Student: How can a nanobody grip a patch where oily aromatic and aliphatic side chains lie among polar groups and exposed backbone? That is the problem posed by this site on a winged helix-turn-helix domain-containing protein from Eubacteriales.

The target sequence: MLNKQVEYLTIKSIRGKISTFLIEQYNTFGSLTFVLPMNRKEFAEFLNVSRPSLSREMSRMRDEGIIDFHMSAVKIIDLDRLKKHL

The starting nanobody: DVQLVESGGGLVQAGGSLRVSCAASGRTSSTRVMGWFRQAPGKEREFVAAIMWSDGDTYYADSVKGRFTISRDSAKNTVYLQMNSLKPEDTAVYYCAAPTLEPRPGSSTKTIATYWGQGTQVTVSS

Modelled complex:
């Protein structure tokens, strides 16, 4: 039986969790830009990671040109590179 | 579930203004953000604007900044998109969206359920 929703607890890397989640949002909205229904603390809880670890990894992904973000808004800059971390 | 109903679309001349509305009903207590996306024929859907329910923070696509304003009426569970200085490029079906954070059945984890309206047509004539 195929699982329609991703269980983030089974993904080992923080970047893998972020990438899987953002691609799911891209597929849902049909847009590279979207606003999450959660702040950074809630997002870390959703992914089951610490907020400092989430923030560091998101910043690294931004510095590498993969994503951009402002508060709860996220923009996927390089979808192909994001997919490589699945 | 959350039901979303858009209204206020229509035909308007370039340079004109139009206001579209999105009324939410059902389990609206789980609504965290409401926003607008638009899609023209043959194009990908694009983000337009969103408003965060908790603090009223607003987000805009660069293509609409300074021309469009999103606002909310919390008592009516309704968001508005005031569109000024309209251009033919703004012609699209405008969809209201409400991503929600919900409990996952049979689990201690949460999931995101995204609810969409049926859309309202905005046509800007040159």
């Amino acid at each position: 039986m195929l699982n329609k929703q991703v269980e983030y607890l089974t993904i080992k890397s923080i970047r893998g969790k972020i990438s899987t989640f953002l691609i799911e949002q891209y597929n849902t909205f049909g847009s590279l830009t979207f606003v999450l229904p959660m702040n950074r603390k809630e997002f870390a809880e959703f992914l089951n990671v610490s907020r400092p670890s989430l923030s560091r990894e998101m910043s690294r992904m931004r510095d590498e040109g993969i994503i951009d973000f402002h508060m709860s808004a996220v923009k996927i800059i390089d979808l192909d590179r994001l997919k490589k971390h699945l | 579930d959350v039901q979303l109903v858009e209204s206020g679309g229509g035909l308007v001349q370039a340079g004109g203004s139009l206001r579209v509305s999105c009324a939410a009903s059902g389990r609206t207590s789980s609504t965290r953000v409401m926003g607008w996306f638009r899609q023209a024929p043959g194009k990908e859907r694009e983000f337009v604007a969103a408003i965060m329910w908790s603090d009223g923070d607003t987000y805009y696509a660069d293509s609409v900044k300074g021309r469009f304003t999103i606002s909310r009426d919390s008592a009516k569970n309704t968001v508005y998109l005031q569109m000024n200085s309209l251009k033919p490029e703004d012609t699209a079906v405008y969809y209201c969206a409400a991503p929600t954070l919900e409990p996952r059945p049979g689990s201690s984890t949460k999931t995101i359920a995204t609810y969409w309206g049926q859309g309202t047509q905005v046509t800007v004539s040159s």

Tutor: Burying oily surface is favorable, but burying a polar group without a partner has a cost. Every structure and outcome here is predicted, not measured. Numbering runs sequentially along each chain, without an antibody scheme. All mutations are in the binder, and each variant is compared with the baseline, the best design so far.

Student: What does T111V, in CDR3, do to affinity?

Tutor: Nothing meaningful; predicted affinity holds steady. Threonine hydrogen-bonds to target Q5. Valine, similar in shape but lacking the hydroxyl, only grazes target F46, so that bond appears dispensable. The baseline stays.

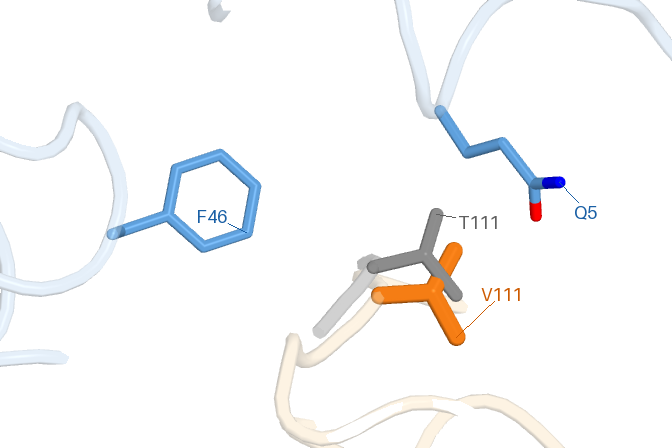
T111V near target Q5 and F46, with the old side chain gray, the new one orange and target residues blue. These views use one predicted model apiece and draw its polar contacts as dashes; the text goes by what most predictions agree on, which may be fewer bonds.

Student: Were the binder to carry A113K, in CDR3, how would it fare?

Tutor: Likely worse than the baseline. Neither alanine nor lysine keeps steady contact with the target. Binder R32 loses its hydrogen bond to the backbone of target P37, but the contacts give no clear cause.

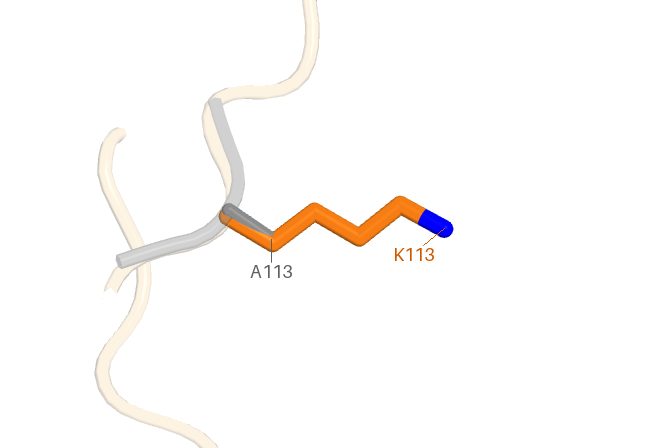
A113K, with no target residue close enough to draw.

Student: Predict the consequence of T111K for target engagement.

Tutor: Probably no change. Like valine, lysine gives up the bond to target Q5 and just brushes F46. The position seems to tolerate even a long, charged side chain.

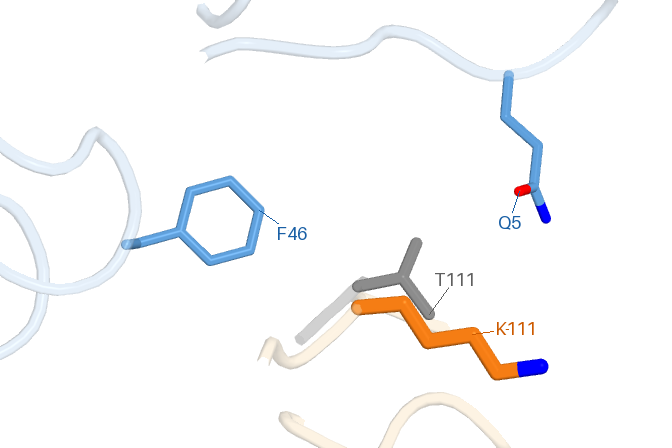
T111K with target Q5 and F46.

Student: Is V33H, in CDR1, worth pursuing?

Tutor: No, it is predicted to bind far worse. Valine rests against target V35 and P37. Histidine keeps both contacts and adds a hydrogen bond to the V35 backbone. I infer that a larger, polar ring suits this nonpolar spot poorly, despite the extra bond.

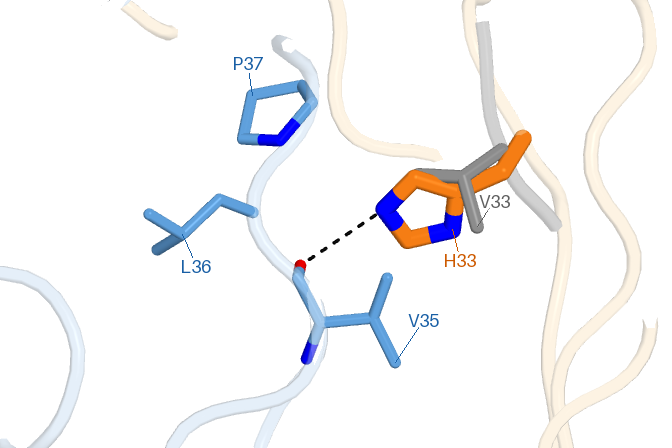
V33H with target V35, L36 and P37.

Student: Before I order L101T with S107N, both in CDR3, do they hurt binding?

Tutor: Yes, predicted binding suffers badly. Leucine lies against target F46, whereas the shorter threonine only skims P37, and binder I112 loses F46 too. Position 107 makes no steady contact either way. Lost nonpolar contact is a plausible cause, though the two mutations cannot be separated.

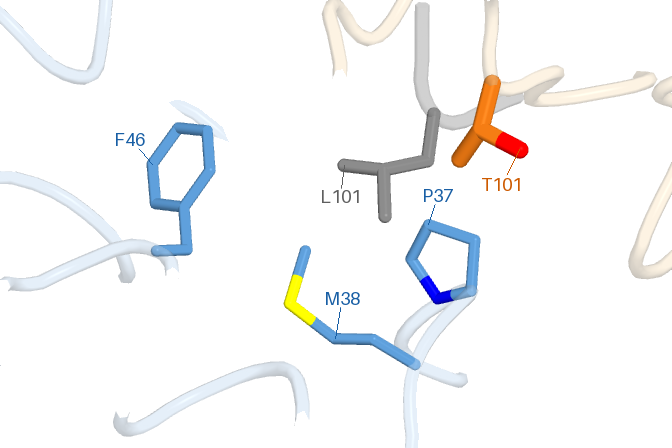
L101T with target P37, M38 and F46.

Student: What does R32N, in CDR1, do to affinity?

Tutor: Predicted affinity barely moves. Arginine touches target P37, hydrogen-bonds to its backbone and forms a salt bridge with E42. Asparagine keeps none of this, and binder L101 shifts from target F46 to M38. Perhaps water competes well for arginine's polar partners, leaving those interactions worth little.

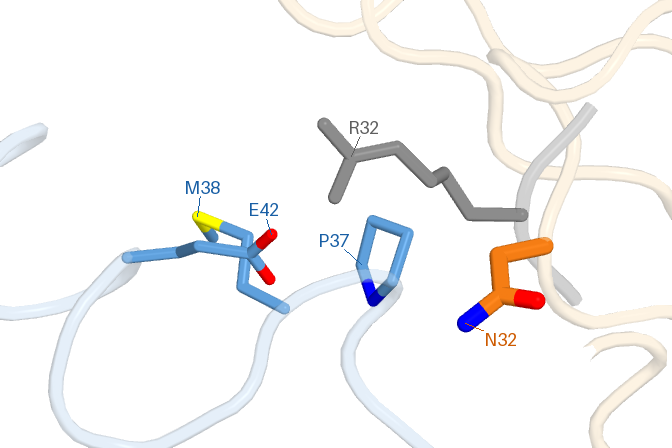
R32N with target P37, M38 and E42.

Student: How would the binder fare with M52L in CDR2 plus L101I?

Tutor: Likely far worse than the baseline. Position 52 only grazes the target around V35 and S72, as methionine or leucine. Isoleucine at 101 meets target P37 instead of F46. Like threonine, it branches close to the backbone, which may be awkward here, but neither mutation is tested alone.

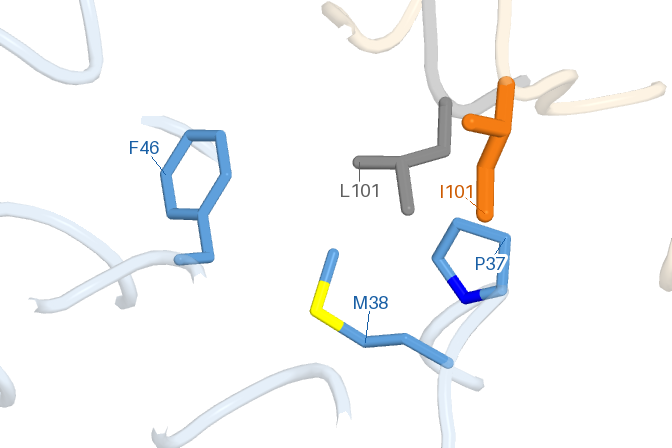
L101I with target P37, M38 and F46.

Student: Predict the consequence of M52K with I112V, in CDR3.

Tutor: Probably weaker engagement. Isoleucine nestles among target F21, P37, M38 and F46; valine, one carbon smaller, no longer reaches M38. Lysine at 52 loses methionine's faint contacts. Either change could contribute.

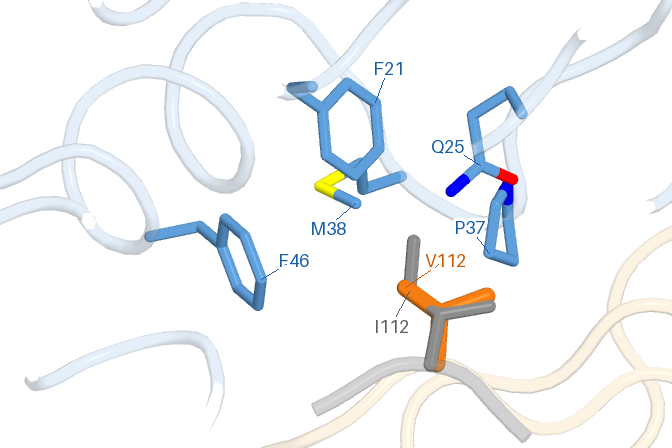
I112V with target F21, P37, M38 and F46.

Student: Is Y59Q, in CDR2, worth pursuing?

Tutor: No, the prediction is weaker binding. Tyrosine covers target V35, M71 and A73. Glutamine keeps A73 and reaches H70 but leaves the other two, and binder A50 also loses V35. A flexible amide seems a poor substitute for a broad ring on this nonpolar surface.

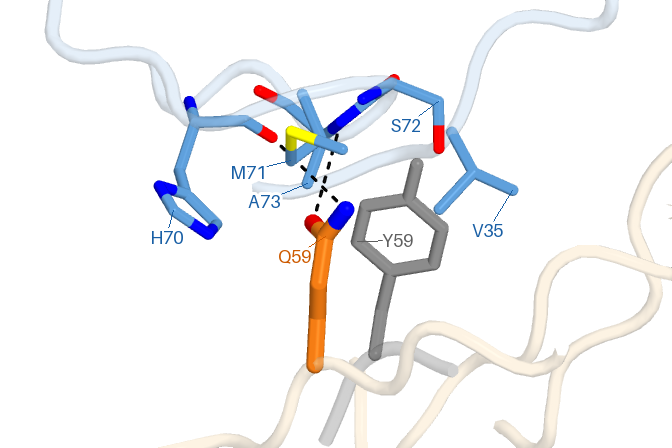
Y59Q with target V35, H70, M71 and A73.

Student: Before I order Y59F, does it hurt binding?

Tutor: No, it is essentially neutral in the prediction. Phenylalanine loses target M71 but still covers V35 and A73, suggesting that the ring matters more than the hydroxyl. Binder R32 again loses its backbone bond, so that loss alone need not mean trouble.

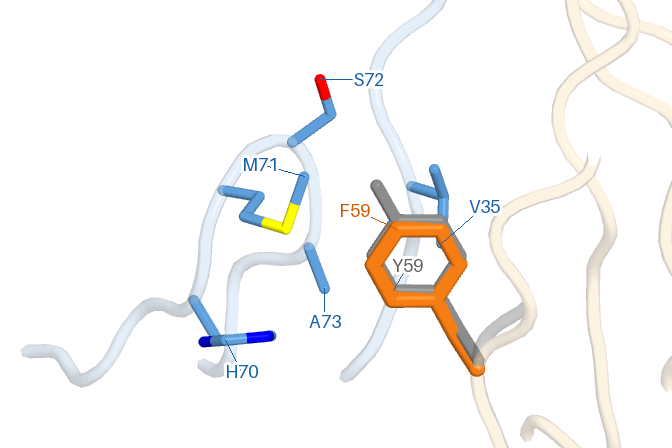
Y59F with target V35, M71 and A73.

Student: What do P99L and K110D, both in CDR3, do to affinity?

Tutor: They lower it, by prediction. Leucine retains proline's contacts with target F29 and P37. Lysine at 110 lies along target F46, which the short, charged aspartate hardly reaches, and binder L101 loses F46 as well. Uncovering that ring may matter, as may losing proline's rigidity.

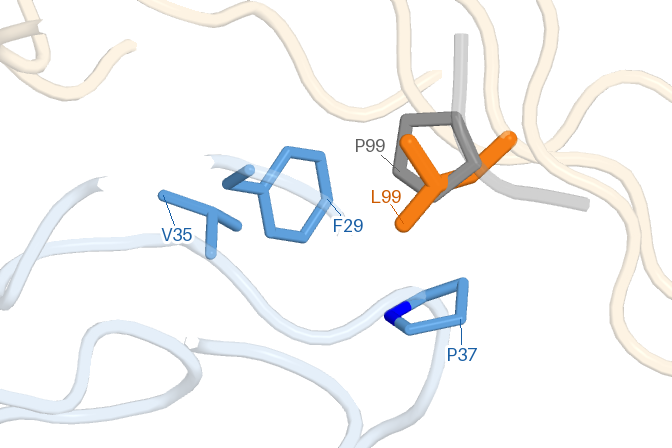
P99L with target F29, V35 and P37.

Student: Were the binder to carry R104Y, in CDR3, how would it fare?

Tutor: Likely worse than the baseline. Arginine leans on target Q5 and hydrogen-bonds to it, while tyrosine touches N3 instead. This polar stretch may favor a long, flexible hydrogen-bond donor over a stiff ring.

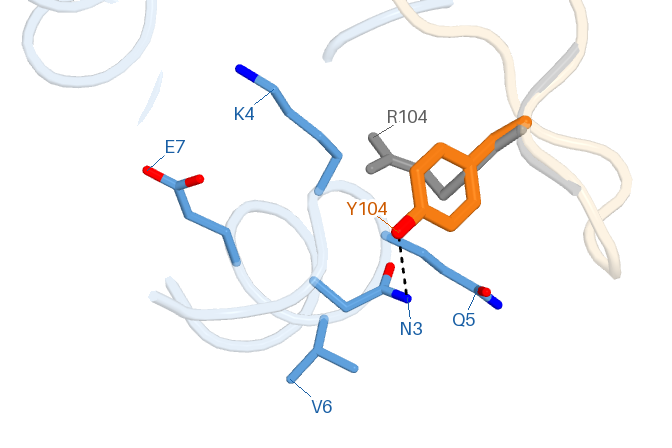
R104Y with target N3, Q5 and E7.

Student: Predict the consequence of I112Y.

Tutor: Probably weaker engagement. Tyrosine keeps target P37 and M38 and gains a hydrogen bond to Q25, but abandons F21 and F46. Isoleucine apparently fits against those two rings in a way that the new bond cannot replace.

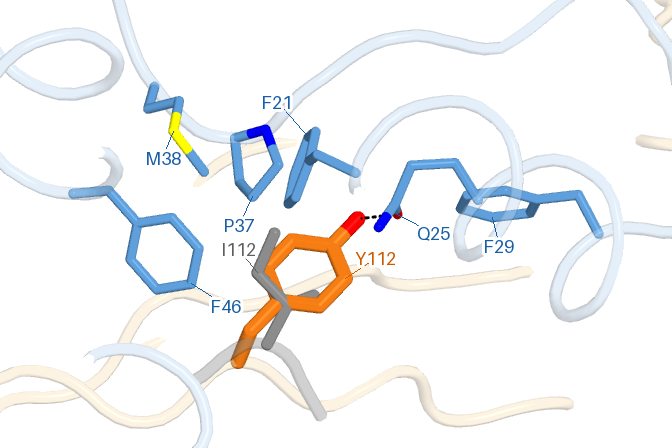
I112Y with target F21, Q25, P37, M38 and F46.

Student: Is R32Y worth pursuing?

Tutor: Not for binding, which is predicted to stay about the same. Tyrosine only brushes target P37, losing the backbone bond and the salt bridge with E42. Two quite different replacements now suggest that this arginine contributes little.

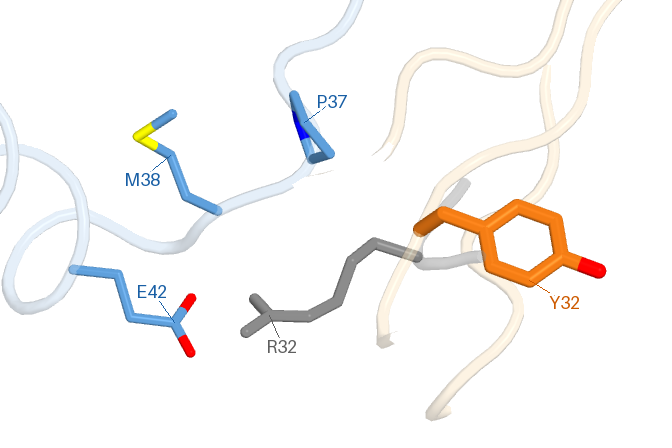
R32Y with target P37, M38 and E42.

Student: Before I order Y59R, does it hurt binding?

Tutor: Yes, predicted binding suffers greatly. Arginine hydrogen-bonds to target H70 and keeps M71, but leaves V35 and A73. Glutamine also leaves V35, while phenylalanine stays on it, so an aromatic cover for that valine looks important.

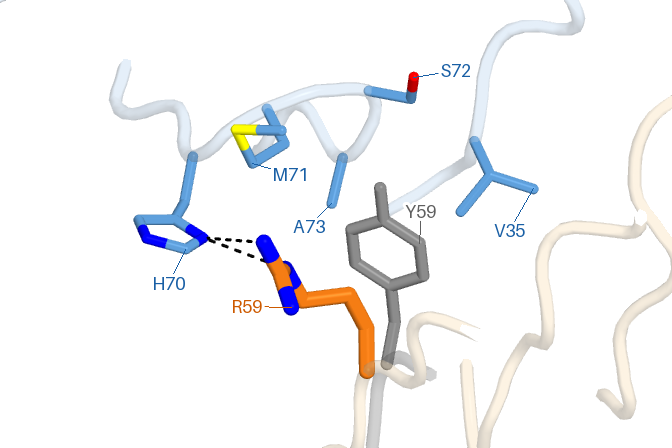
Y59R with target V35, H70, M71 and A73.

Student: What does P99G with T111Y do to affinity?

Tutor: Predicted affinity falls sharply. Proline's contacts with target F29 and P37 and threonine's bond to Q5 cannot be compared with anything, because the variant has no reliable modelled placement. Glycine might loosen the loop, or tyrosine might crowd it; the pair leaves that open.

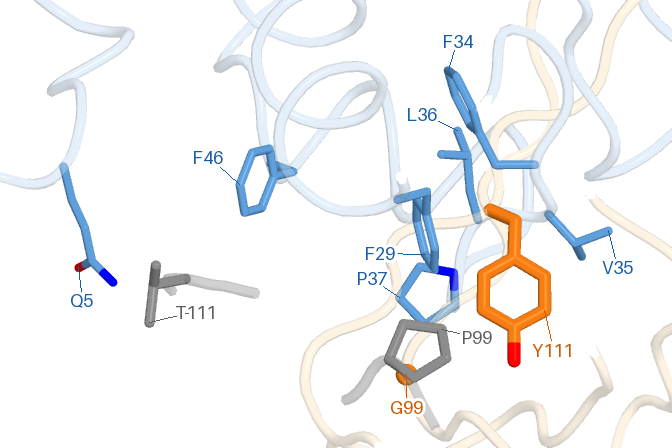
P99G and T111Y laid onto the baseline's pose, near target Q5, F29, P37 and F46.

Student: Were the binder to carry P99R, how would it fare?

Tutor: Likely better, and this variant becomes the baseline. Arginine preserves proline's contacts with target F29 and P37 while adding hydrogen bonds to Q25 and the V35 backbone. Its hydrocarbon stem plausibly serves the oily surface as its tip reaches polar partners. The gain comes even though binder L101 moves from target F46 to M38.

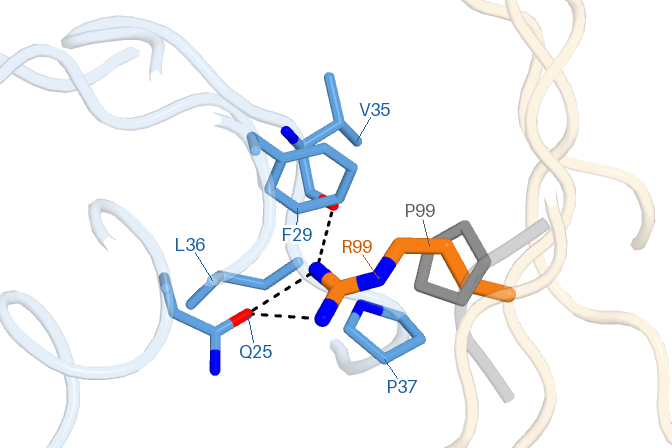
P99R with target Q25, F29, V35 and P37.

Student: Predict the consequence of R99Q with T111V on that baseline.

Tutor: Probably stronger engagement, so both are carried forward. Glutamine keeps the bond to target Q25 and the contacts with F29 and P37, dropping the V35 backbone bond. Position 111 has no steady contact before or after. Binder L101 and K110 regain target F46, while binder T114 loses F29. T111V's earlier neutrality hints at glutamine, but this baseline differs, so neither mutation gets sole credit.

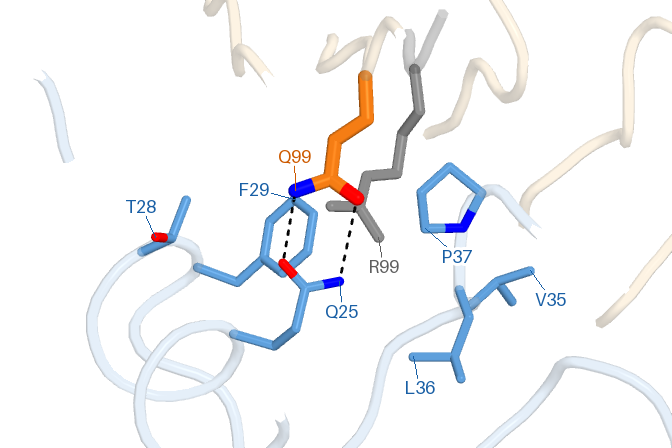
R99Q with target Q25, F29, V35 and P37.

Student: Is Q99F worth pursuing from there?

Tutor: No, it is predicted to bind far worse. Phenylalanine still meets target F29 and P37 but cannot hydrogen-bond to Q25, and binder L101 and K110 lose target F46. A new bond from binder R45 to the target F29 backbone does not rescue it. The missing polar tip and the ring's bulk may both count.

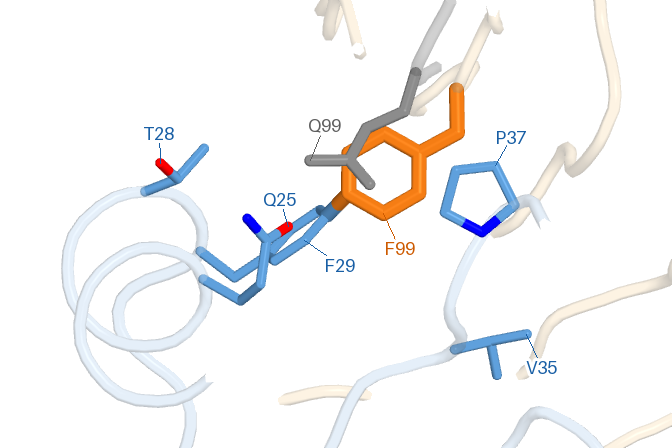
Q99F with target Q25, F29 and P37.

Student: Which design comes out best overall?

Tutor: The one carrying P99Q and T111V relative to the start. It is predicted to bind far better than the starting nanobody, with a confidently modelled interface.

Its sequence: DVQLVESGGGLVQAGGSLRVSCAASGRTSSTRVMGWFRQAPGKEREFVAAIMWSDGDTYYADSVKGRFTISRDSAKNTVYLQMNSLKPEDTAVYYCAAQTLEPRPGSSTKVIATYWGQGTQVTVSS

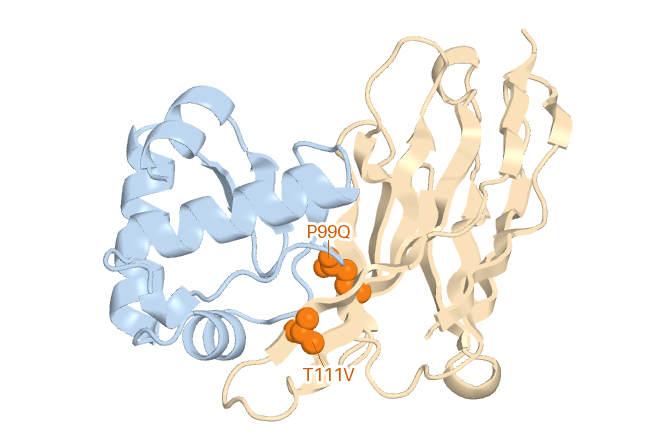
The final complex, with the target pale blue, the binder pale orange and side chains that differ from the start as orange spheres.

Student: So what does this target want from a binder?

Tutor: The predictions favor a close nonpolar fit with well-placed polar tips. At binder position 99, that means glutamine or arginine, which lies against target F29 and P37 while hydrogen-bonding to Q25. They favor compact valine at 33, against target V35 and P37, and tyrosine or phenylalanine at 59, over V35 and A73. Isoleucine suits 112, against target F21 and F46, and arginine suits 104, which in the final model bonds to target Q5 and forms a salt bridge with E7.

Binder L101 and K110, beside target F46, look worth keeping, though they change only in paired mutations. Binder framework residues F37 and W116 cover target F29, and binder F47 lies over target T33 and V35, but none is tested. Positions 32 and 111 tolerate the single substitutions tried.

The predictions argue against rings at 33, 99, 104 and 112, glutamine or arginine at 59, and lysine at 113. A new hydrogen bond is no assurance of improvement: here the predictions favor one that preserves the nonpolar fit around it.